# Editing a minibinder against Helicobacter RecO

The target was recombination protein RecO from an unclassified Helicobacter.

Target sequence: MLIKDLWSYFLQGFISGITKLKNEDIIVQIITQNKFLSLYRFYGLRHSIISIGRKIDFDIEYNGQFIPKLRNIIQLGFAYESDFTKLYYWQQFLKLLNNHLRDTEDIPSFYFEMLNNGAIILNKQNPSRVLIEMYVKLLHFEGRLSLDSNCFICNEELSNKIAVTRGFLCAHNSCLINNIEVIDKDLFFGFIKLKKSIFLNDSEVEYLLNALLLGI

Starting binder: MESFSELLSIFNFLFKKLMRELKALKSGGKSEKGKELIAEFKQMLKQKFEKFESSSSSSSSSSSEERFRARKHFRFLFELLDAFEARLQQ

Structure prediction before any mutation:
């Protein structure tokens, strides 16, 4: 006897992208536990539940058409959705993640689990801190997190003050074309090793968030 | 046939070498040579990534996750090279 109830766990996801079509139809992109989906929705622009960053329960209608349809949408809301600032930054991260995943169909469960855990923490925590901690976990998962203290440009040892660029890549400020703001090396490497922002002040957190916002 | 781990190590080594050479060219005011070097590396990265993807088409689930991570790494390196090239054009 097959266990059909396991399939309902694969029909939850976070809306990461919305593409407008003719006649207010849309393509909705959804990050699920094992898939990055693109689903069609008739008159979806009118549907108030369909918003970037929202967790939903849903069904997929398969037919003879090229693109499956998004059906039976239920919002799985979080308290942070009533906080404009938290919602704004959450949506920005989902947009970046959508662009990052756009060429995939099968994805590791990491992304859904990261988003689900992050959404829970966002209810009670500063959004900038939640996002940079999620991002360090993403970089670690993708094998892109370096713990050596060498400049990614010249491969020489970093100074006590470092520039952090896209992908949290570290450099001497002098090795960059443009001068940018710097951060204490020990504070940064302590942060990425522990994946906790508690030792960073708000200015340092904002600096790292700005680096994240350059792209995933 | 290259494993994901070996390919990643080679690309990281070559990328760091490229970055060191670009810094030297910028210091010497030779941005045109820098753009040519970036173009050569971009072509090499594209060819190696395409070869890796074709050779790994028949794979297990663990190999599938490694291929996913490789794609994310290669894309990131390519985007960094685009950014460096754009800065050299100003």
């Amino acid at each position: 006897m097959l266990i059909k109830d396991l399939w309902s766990y694969f029909l939850q996801g976070f809306i990461s992208g919305i593409t407008k079509l003719k006649n207010e139809d849309i393509i909705v992109q959804i990050i699920t536990q094992n898939k990055f989906l693109s689903l069609y929705r008739f008159y979806g622009l009118r549907h108030s539940i369909i918003s970037i960053g929202r967790k939903i329960d849903f069904d997929i209608e398969y037919n003879g058409q090229f693109i499956p349809k998004l059906r039976n949408i239920i919002q799985l809301g979080f308290a942070y959705e009533s906080d404009f600032t938290k919602l704004y930054y959450w949506q920005q991260f989902l947009k970046l993640l959508n662009n990052h995943l756009r060429d995939t169909e099968d994805i590791p469960s990491f992304y859904f689990e990261m988003l689900n855990n992050g959404a829970i923490i966002l209810n009670k925590q500063n959004p900038s801190r939640v996002l940079i901690e999620m991002y360090v976990k993403l970089l670690h998962f993708e094998g892109r997190l370096s713990l050596d203290s060498n400049c990614f440009i010249c491969n020489e040892e970093l100074s006590n003050k470092i520039a952090v660029t896209r992908g949290f890549l570290c450099a001497h400020n002098s090795c960059l074309i443009n001068n940018i703001e710097v951060i204490d090396k020990d504070l940064f490497f302590g942060f990425i090793k522990l994946k906790k922002s508690i030792f960073l002040n708000d200015s340092e957190v904002e600096y790292l968030l700005n680096a994240l916002l350059l792209g995933i | 046939m290259e494993s994901f781990s070996e390919l990643l190590s080679i690309f990281n080594f070559l990328f760091k070498k490229l970055m060191r050479e670009l810094k030297a060219l910028k210091s010497g005011g030779k941005s045109e040579k820098g753009k040519e070097l970036i173009a050569e590396f971009k072509q090499m990265l594209k060819q190696k990534f395409e070869k890796f993807e074709s050779s790994s088409s028949s794979s297990s689930s663990s190999s599938s996750e490694e291929r996913f991570r490789a794609r994310k790494h290669f894309r990131f390196l390519f985007e960094l090279l685009d950014a460096f090239e754009a800065r050299l054009q100003q």

All structures and outcomes below were computed, and none was measured.

## K16M

In simulations of the complex, the K16M variant bound about as favorably as the starting design. K16, on the binder's first helix, only grazed target D148, F152, I153 and N155. Methionine packed against N155, and binder K72 gained a hydrogen bond to target T104, but neither brought a clear advantage. The starting design remained the incumbent.

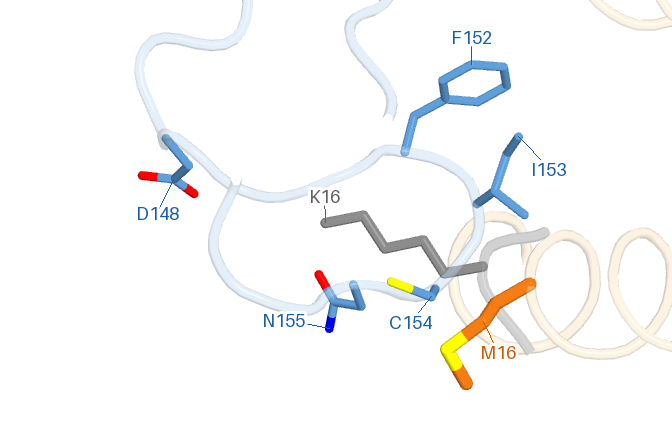
K16M beside target D148, F152, I153 and N155, with the old side chain gray, the new one orange and target residues blue. Only one of the repeated predictions is pictured each time, with dashes for its possible hydrogen bonds; a bond that most other predictions lack is treated as absent in the text.

## F68L

Grafting F68L onto the incumbent greatly loosened its predicted grip, and the edit was dropped. F68, on the binder's third helix, lay against target T104, I107, P108 and Y111. With leucine, the model could not place the binder reliably. Hydrophobicity alone was apparently insufficient for a patch that may need a broad, flat ring.

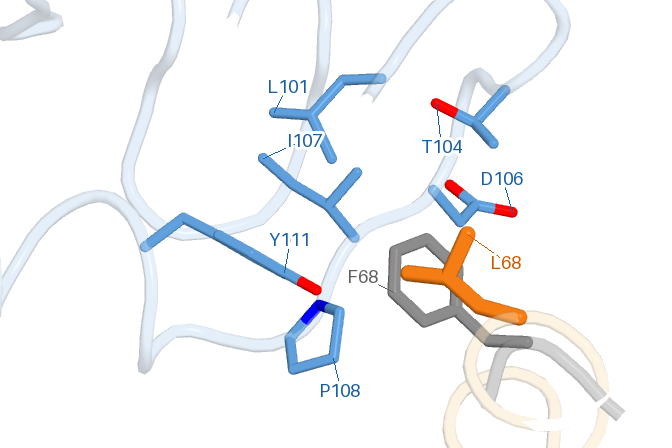
F68L with target T104, I107, P108 and Y111.

## K72M

With K72M, binding was predicted to be better. One turn along the third helix, K72 had packed against target H100 and E142 and hydrogen-bonded to the H100 backbone. Methionine gave up the bond but kept both packing partners, while binder M19 gained contact with target F152. It plausibly filled the same space without the cost of partly burying a charge. This variant became the incumbent.

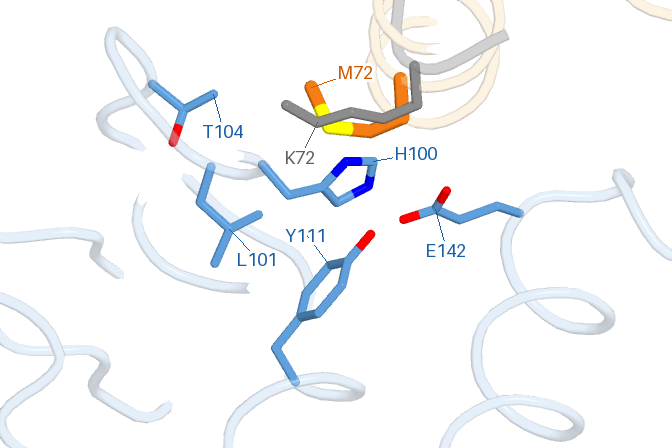
K72M with target H100 and E142.

## K16R, F68T and R75N

The variant carrying K16R, F68T and R75N bound far less favorably in simulation and was discarded. In the incumbent, K16 formed a salt bridge with target D148, F68 covered the patch from L101 to Y111, and R75 hydrogen-bonded to the backbone of target H100 and R102. No dependable pose emerged. Losing the ring at 68 could have sufficed, given F68L, but the edits were not separated.

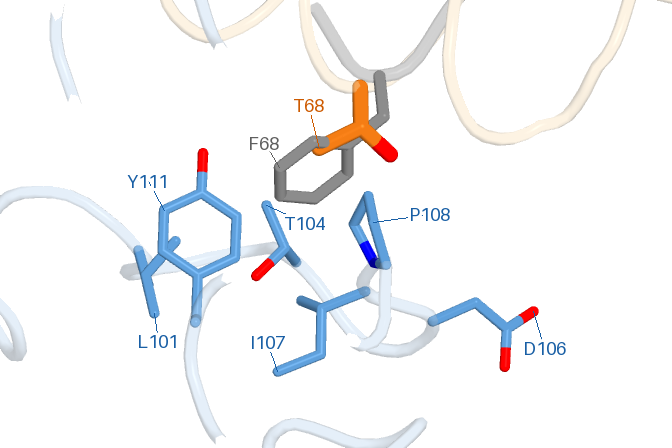
F68T with target L101, T104, I107, P108 and Y111.

## F68G, F76M and E79H

Adding F68G, F76M and E79H sharply weakened the predicted hold on the target, so none was retained. Besides the ring at 68, they removed F76, which packed against target R144, R166, G167 and L169, and E79, which formed salt bridges with target R102 and R166. The binder's placement became uncertain, perhaps because the third helix lost several anchors at once.

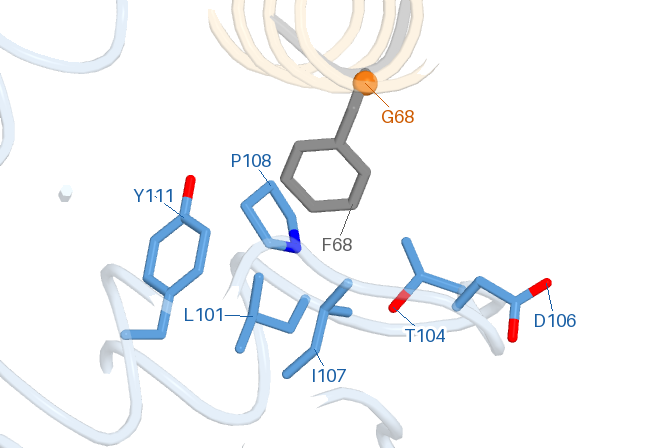
F68G near target T104, I107, P108 and Y111, with the variant laid onto the earlier design's pose.

## S9A and M19L

When S9A and M19L were made in the first helix, expected binding improved, and both were carried forward. Position 9 had no stable target contact with either residue. M19 had touched target F152 and I153, whereas leucine touched only I153. Binder F15 also left F152, but L80 gained contact with target F152 and L169, and K23 formed a salt bridge with target E156. Leucine may have let the helices settle differently, and alanine favors helix formation, but neither edit was tested alone.

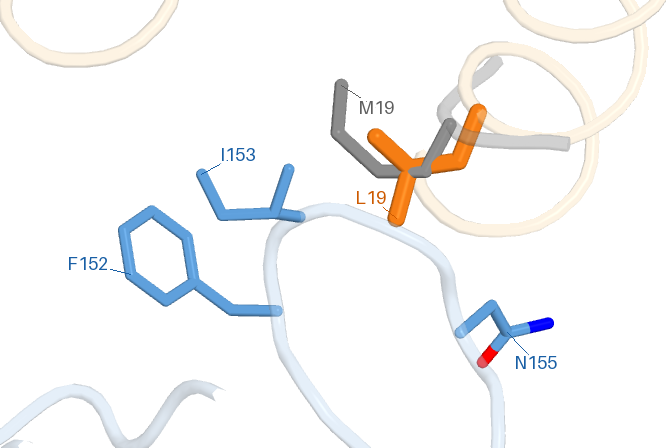
M19L beside target F152 and I153, with the old binder laid onto the new pose.

## R69I

The modelled R69I variant bound less favorably than the incumbent and was set aside. R69, on the third helix, packed against target F141 and hydrogen-bonded to its backbone. Isoleucine, whose side chain cannot donate such a bond, touched E142 instead. Binder H73 also lost its bond to the backbone of target G143, and new packing elsewhere did not compensate. The site seemed to favor a long hydrogen-bond donor.

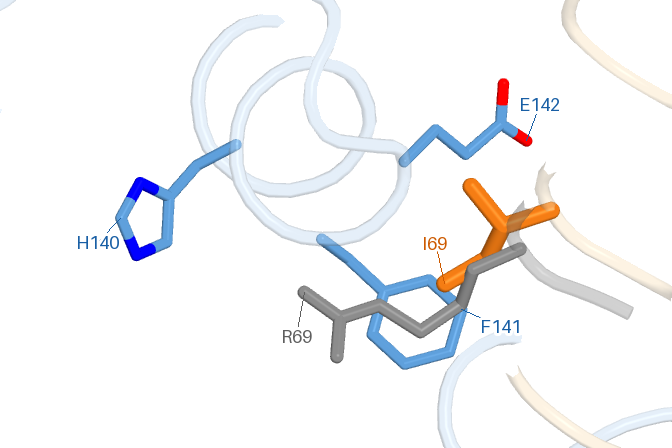
R69I with target F141 and E142.

## F68H

Introducing F68H loosened the incumbent's predicted grip, and the variant was not kept. Histidine stayed against target P108 and Y111 and hydrogen-bonded to Y111, but lost L101, T104 and I107. Binder L80 also left target F152. Unlike leucine, the smaller, polar ring preserved a pose, although its new bond apparently did not repay the lost packing.

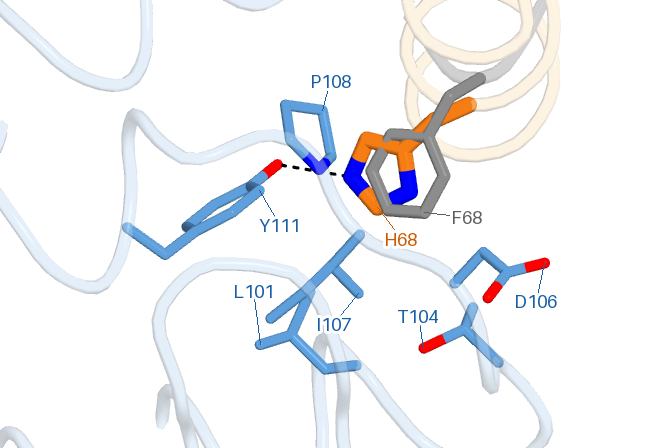
F68H with target L101, T104, I107, P108 and Y111.

## S31I and F68H

With S31I and F68H together, binding was expected to be poorer, and the incumbent stood. Position 31, on the second helix, made no lasting target contact before or after. H68 again traded broad packing for a bond to target Y111. New hydrogen bonds to target N99 and S174 accompanied lost salt bridges to D148 and E156. S31I did not rescue the histidine.

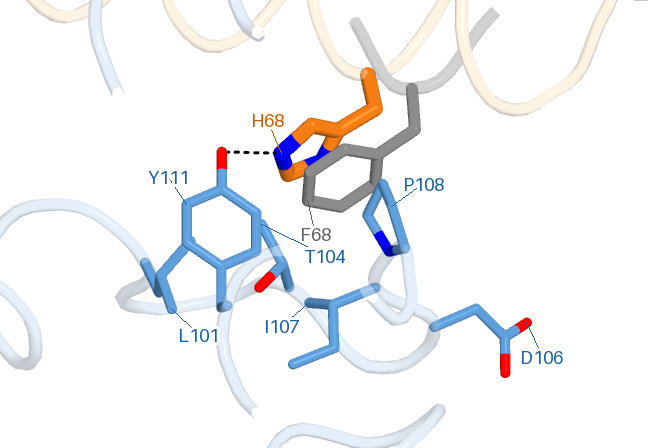
F68H in the variant also carrying S31I, with target I107, P108 and Y111.

## L8V, M72F and F76H

In simulation, the combination of L8V, M72F and F76H bound much less favorably and was rejected. On the first helix, valine nearly lost the contact L8 had made with target G143. F72 added target L101 and T104 to methionine's partners, while H76 kept R144 and L169 but lost R166 and G167. Binder E79 lost its salt bridge to target R102. Any benefit from the larger residue at 72 was evidently outweighed.

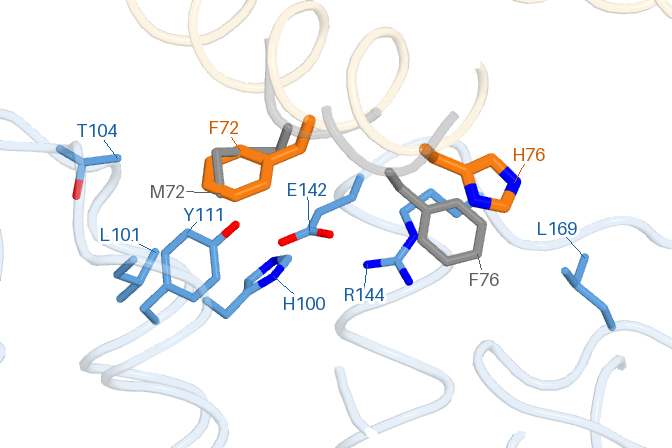
M72F and F76H with target H100, L101, T104, E142, R144 and L169.

## F76Y and F84M

Grafting on F76Y and F84M left the predicted grip about unchanged, and the incumbent was retained. Tyrosine kept only target R144 among the partners of F76. Farther along the third helix, F84 had packed against target F152 and I153, whereas methionine found no regular partner. The contacts did not explain why these losses cost so little.

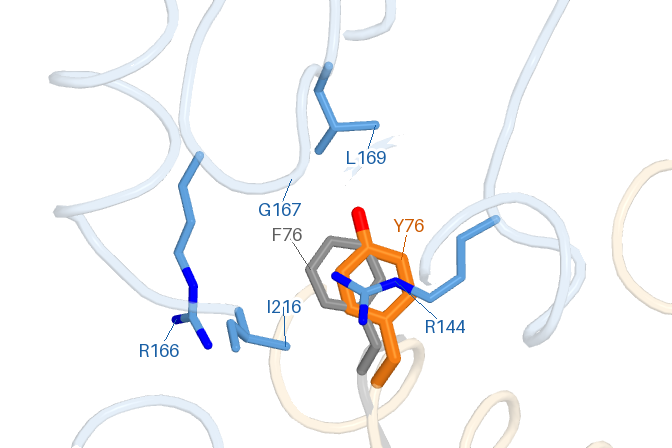
F76Y with target R144, R166, G167 and L169.

## S56N, F68H and M72F

With S56N, F68H and M72F, predicted binding was far poorer, and the edits were dropped. S56, on the second helix, had no consistent target contact, while F68 and M72 occupied adjoining patches around target Y111 and H100. The variant had no reliable pose. H68 and F72 had each permitted one in other variants, so they may have fitted badly together, though S56N could have contributed.

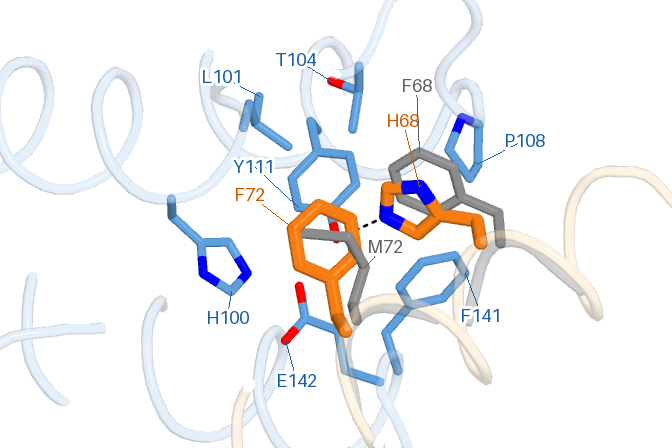
F68H and M72F with target H100, T104, P108, Y111 and E142.

## F76L, F84W and R87F

The F76L, F84W and R87F variant bound far less favorably in the model and was not adopted. These edits removed the ring beside target R144 and L169, enlarged the one against F152 and I153, and eliminated the hydrogen bond from binder R87 to the backbone of target C175. No trustworthy pose remained to show which change mattered.

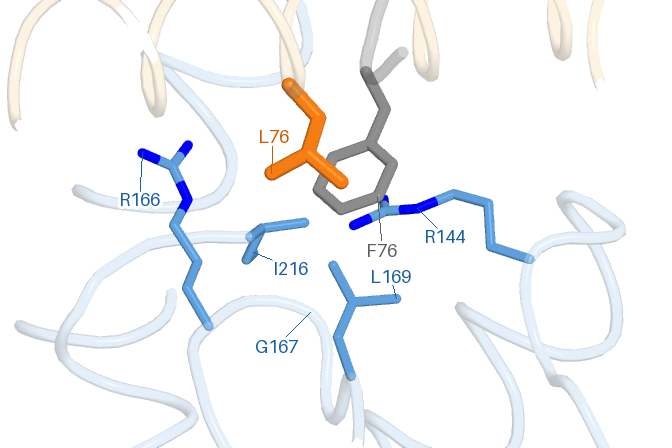
F76L with target R144, R166, G167 and L169.

## L8H, K16Y and R69F

Placing L8H, K16Y and R69F on the incumbent greatly weakened its computed grip, so they were discarded. H8 lost contact with target G143. Y16 packed against target F152, I153 and N155 but gave up the salt bridge to D148. F69 lay against target F141 and E142 without arginine's backbone bond, echoing R69I. Added aromatic packing apparently could not offset these losses.

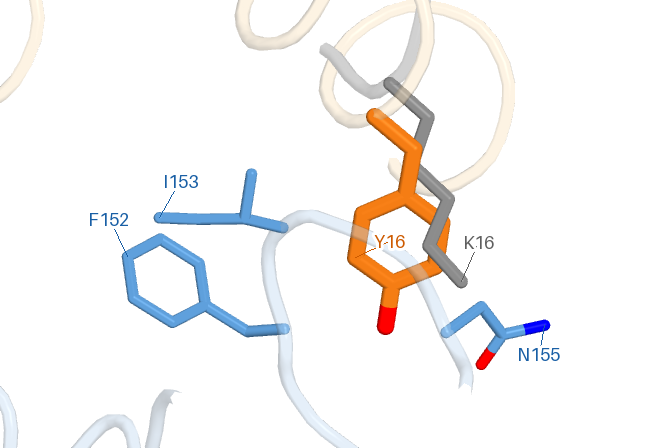
K16Y beside target F152, I153 and N155, with the old binder laid onto the new pose.

## L8N, M72L and F84I

After L8N, M72L and F84I, binding was expected to be much poorer, and the incumbent stayed. N8 lost target G143, L72 kept H100 but no longer reached E142, and I84 left F152 and I153, only brushing I177. Each edit reduced packing, so the cost may have been cumulative.

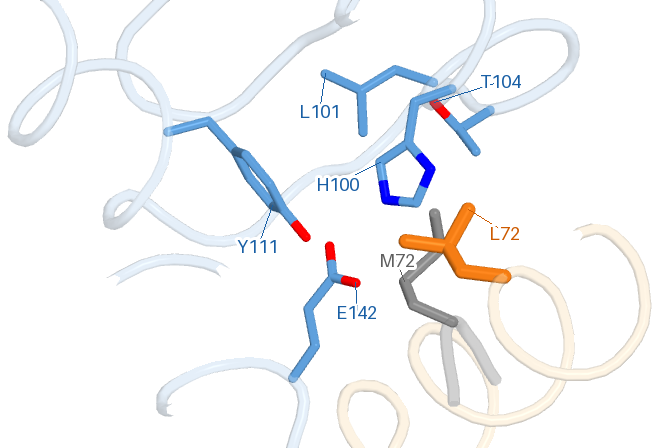
M72L with target H100 and E142.

## F68Y, E79P and Q90T

Simulations had the F68Y, E79P and Q90T variant binding far less favorably, and it was abandoned. The model gave no credible pose. Tyrosine added a hydroxyl to the ring facing target Y111, and the binder's terminal Q90 had only skimmed target I177. Proline removed the salt bridges to target R102 and R166 and probably disturbed the third helix, making it a likely but unproven cause.

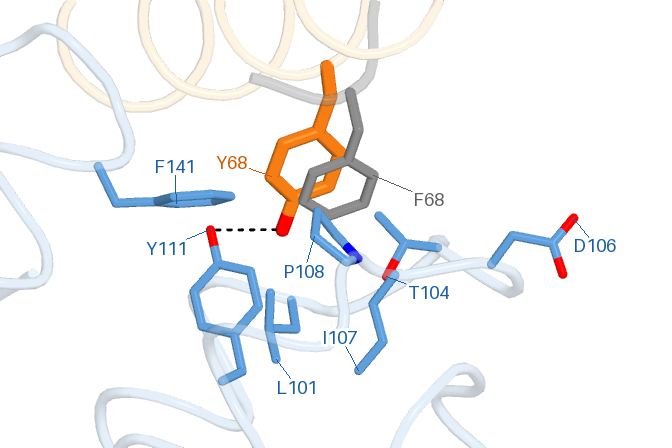
F68Y with target T104, I107, P108 and Y111.

## K46Q, E65V and F68H

Grafting K46Q, E65V and F68H onto the incumbent improved its predicted grip, and all three were kept. Position 46, on the second helix, had no steady partner on the target. Near the start of the third helix, E65 had touched target P108 and F141, and valine retained only F141. H68 again packed against P108 and Y111 and bonded to Y111.

The pose shifted, bringing binder F4 onto target R144 and binder L22 and K23 onto I177, while the salt bridges to D148 and E156 were lost. Because F68H alone had been unfavorable, the gain depended on one or both companion edits. Valine plausibly suited the nonpolar F141 better than glutamate, but its effect was not isolated.

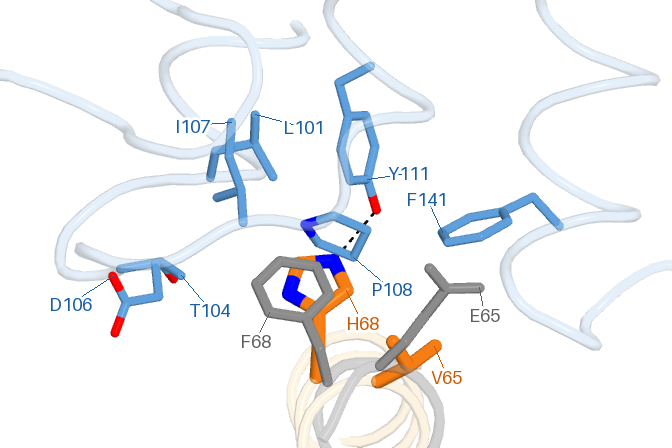
F68H and E65V with target P108, Y111 and F141.

## S64K and F76H

With S64K and F76H, predicted binding was far poorer than the new incumbent's, and neither was kept. Position 64, on the third helix, formed no stable target contact either way. H76 packed against target R144 and hydrogen-bonded to it, but lost R166, G167 and L169. The new contacts of binder F4, L22 and K23 also disappeared. Since the tyrosine variant had tolerated similar losses at 76, histidine's smaller size or polarity may have mattered, though S64K was not tested separately.

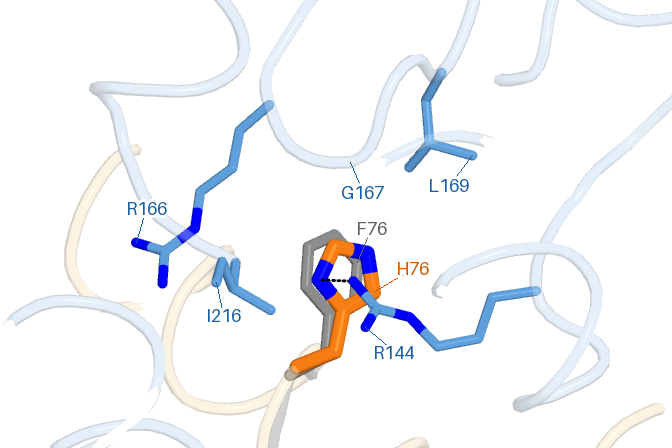
F76H with target R144, R166, G167 and L169.

## The resulting design

The best design carried S9A, M19L, K46Q, E65V, F68H and K72M. It was predicted to bind far better than the starting design, with a confidently modelled interface.

Final sequence: MESFSELLAIFNFLFKKLLRELKALKSGGKSEKGKELIAEFKQMLQQKFEKFESSSSSSSSSSSVERHRARMHFRFLFELLDAFEARLQQ

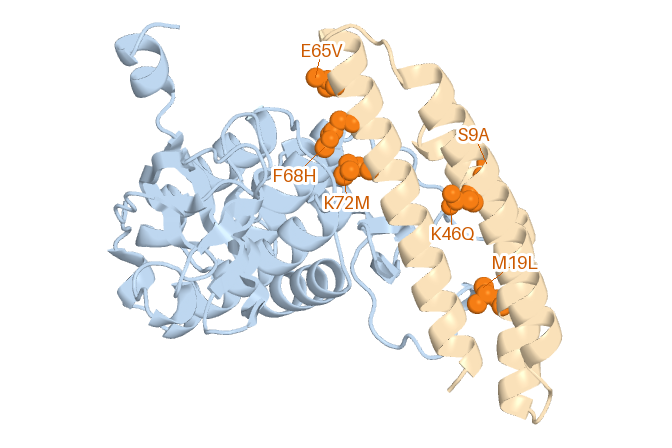
The whole final complex, with the target pale blue, the binder pale orange and side chains that differ from the start as orange spheres.

## What the predictions favor

The binder's third helix carried most of the interface. The predictions favored a flat ring at 68 against target P108 and Y111: phenylalanine, or histidine when accompanied by E65V and K46Q. They favored a hydrogen-bond donor such as arginine at 69 for the target F141 backbone, and flexible, uncharged methionine at 72 against target H100 and E142. Position 76 suited a large aromatic beside target R144 and L169, with tyrosine tolerated alongside F84M.

The best design also retained R75 bonded to the backbone of target H100 and R102, and acidic E79 paired with target R102 and R166. Its first helix added nonpolar packing, with F4 against target R144 and L169, L19 against I153 and I177, and L22 against I177. None of these residues was tested individually.

The predictions argued against leucine at 68 and hydrophobic replacements for R69. On evidence from combined edits only, they also discouraged other non-aromatic residues at 68, histidine or aliphatic residues at 76, proline at 79 and replacement of L8. An added hydrogen bond or extra packing did not by itself ensure better predicted binding.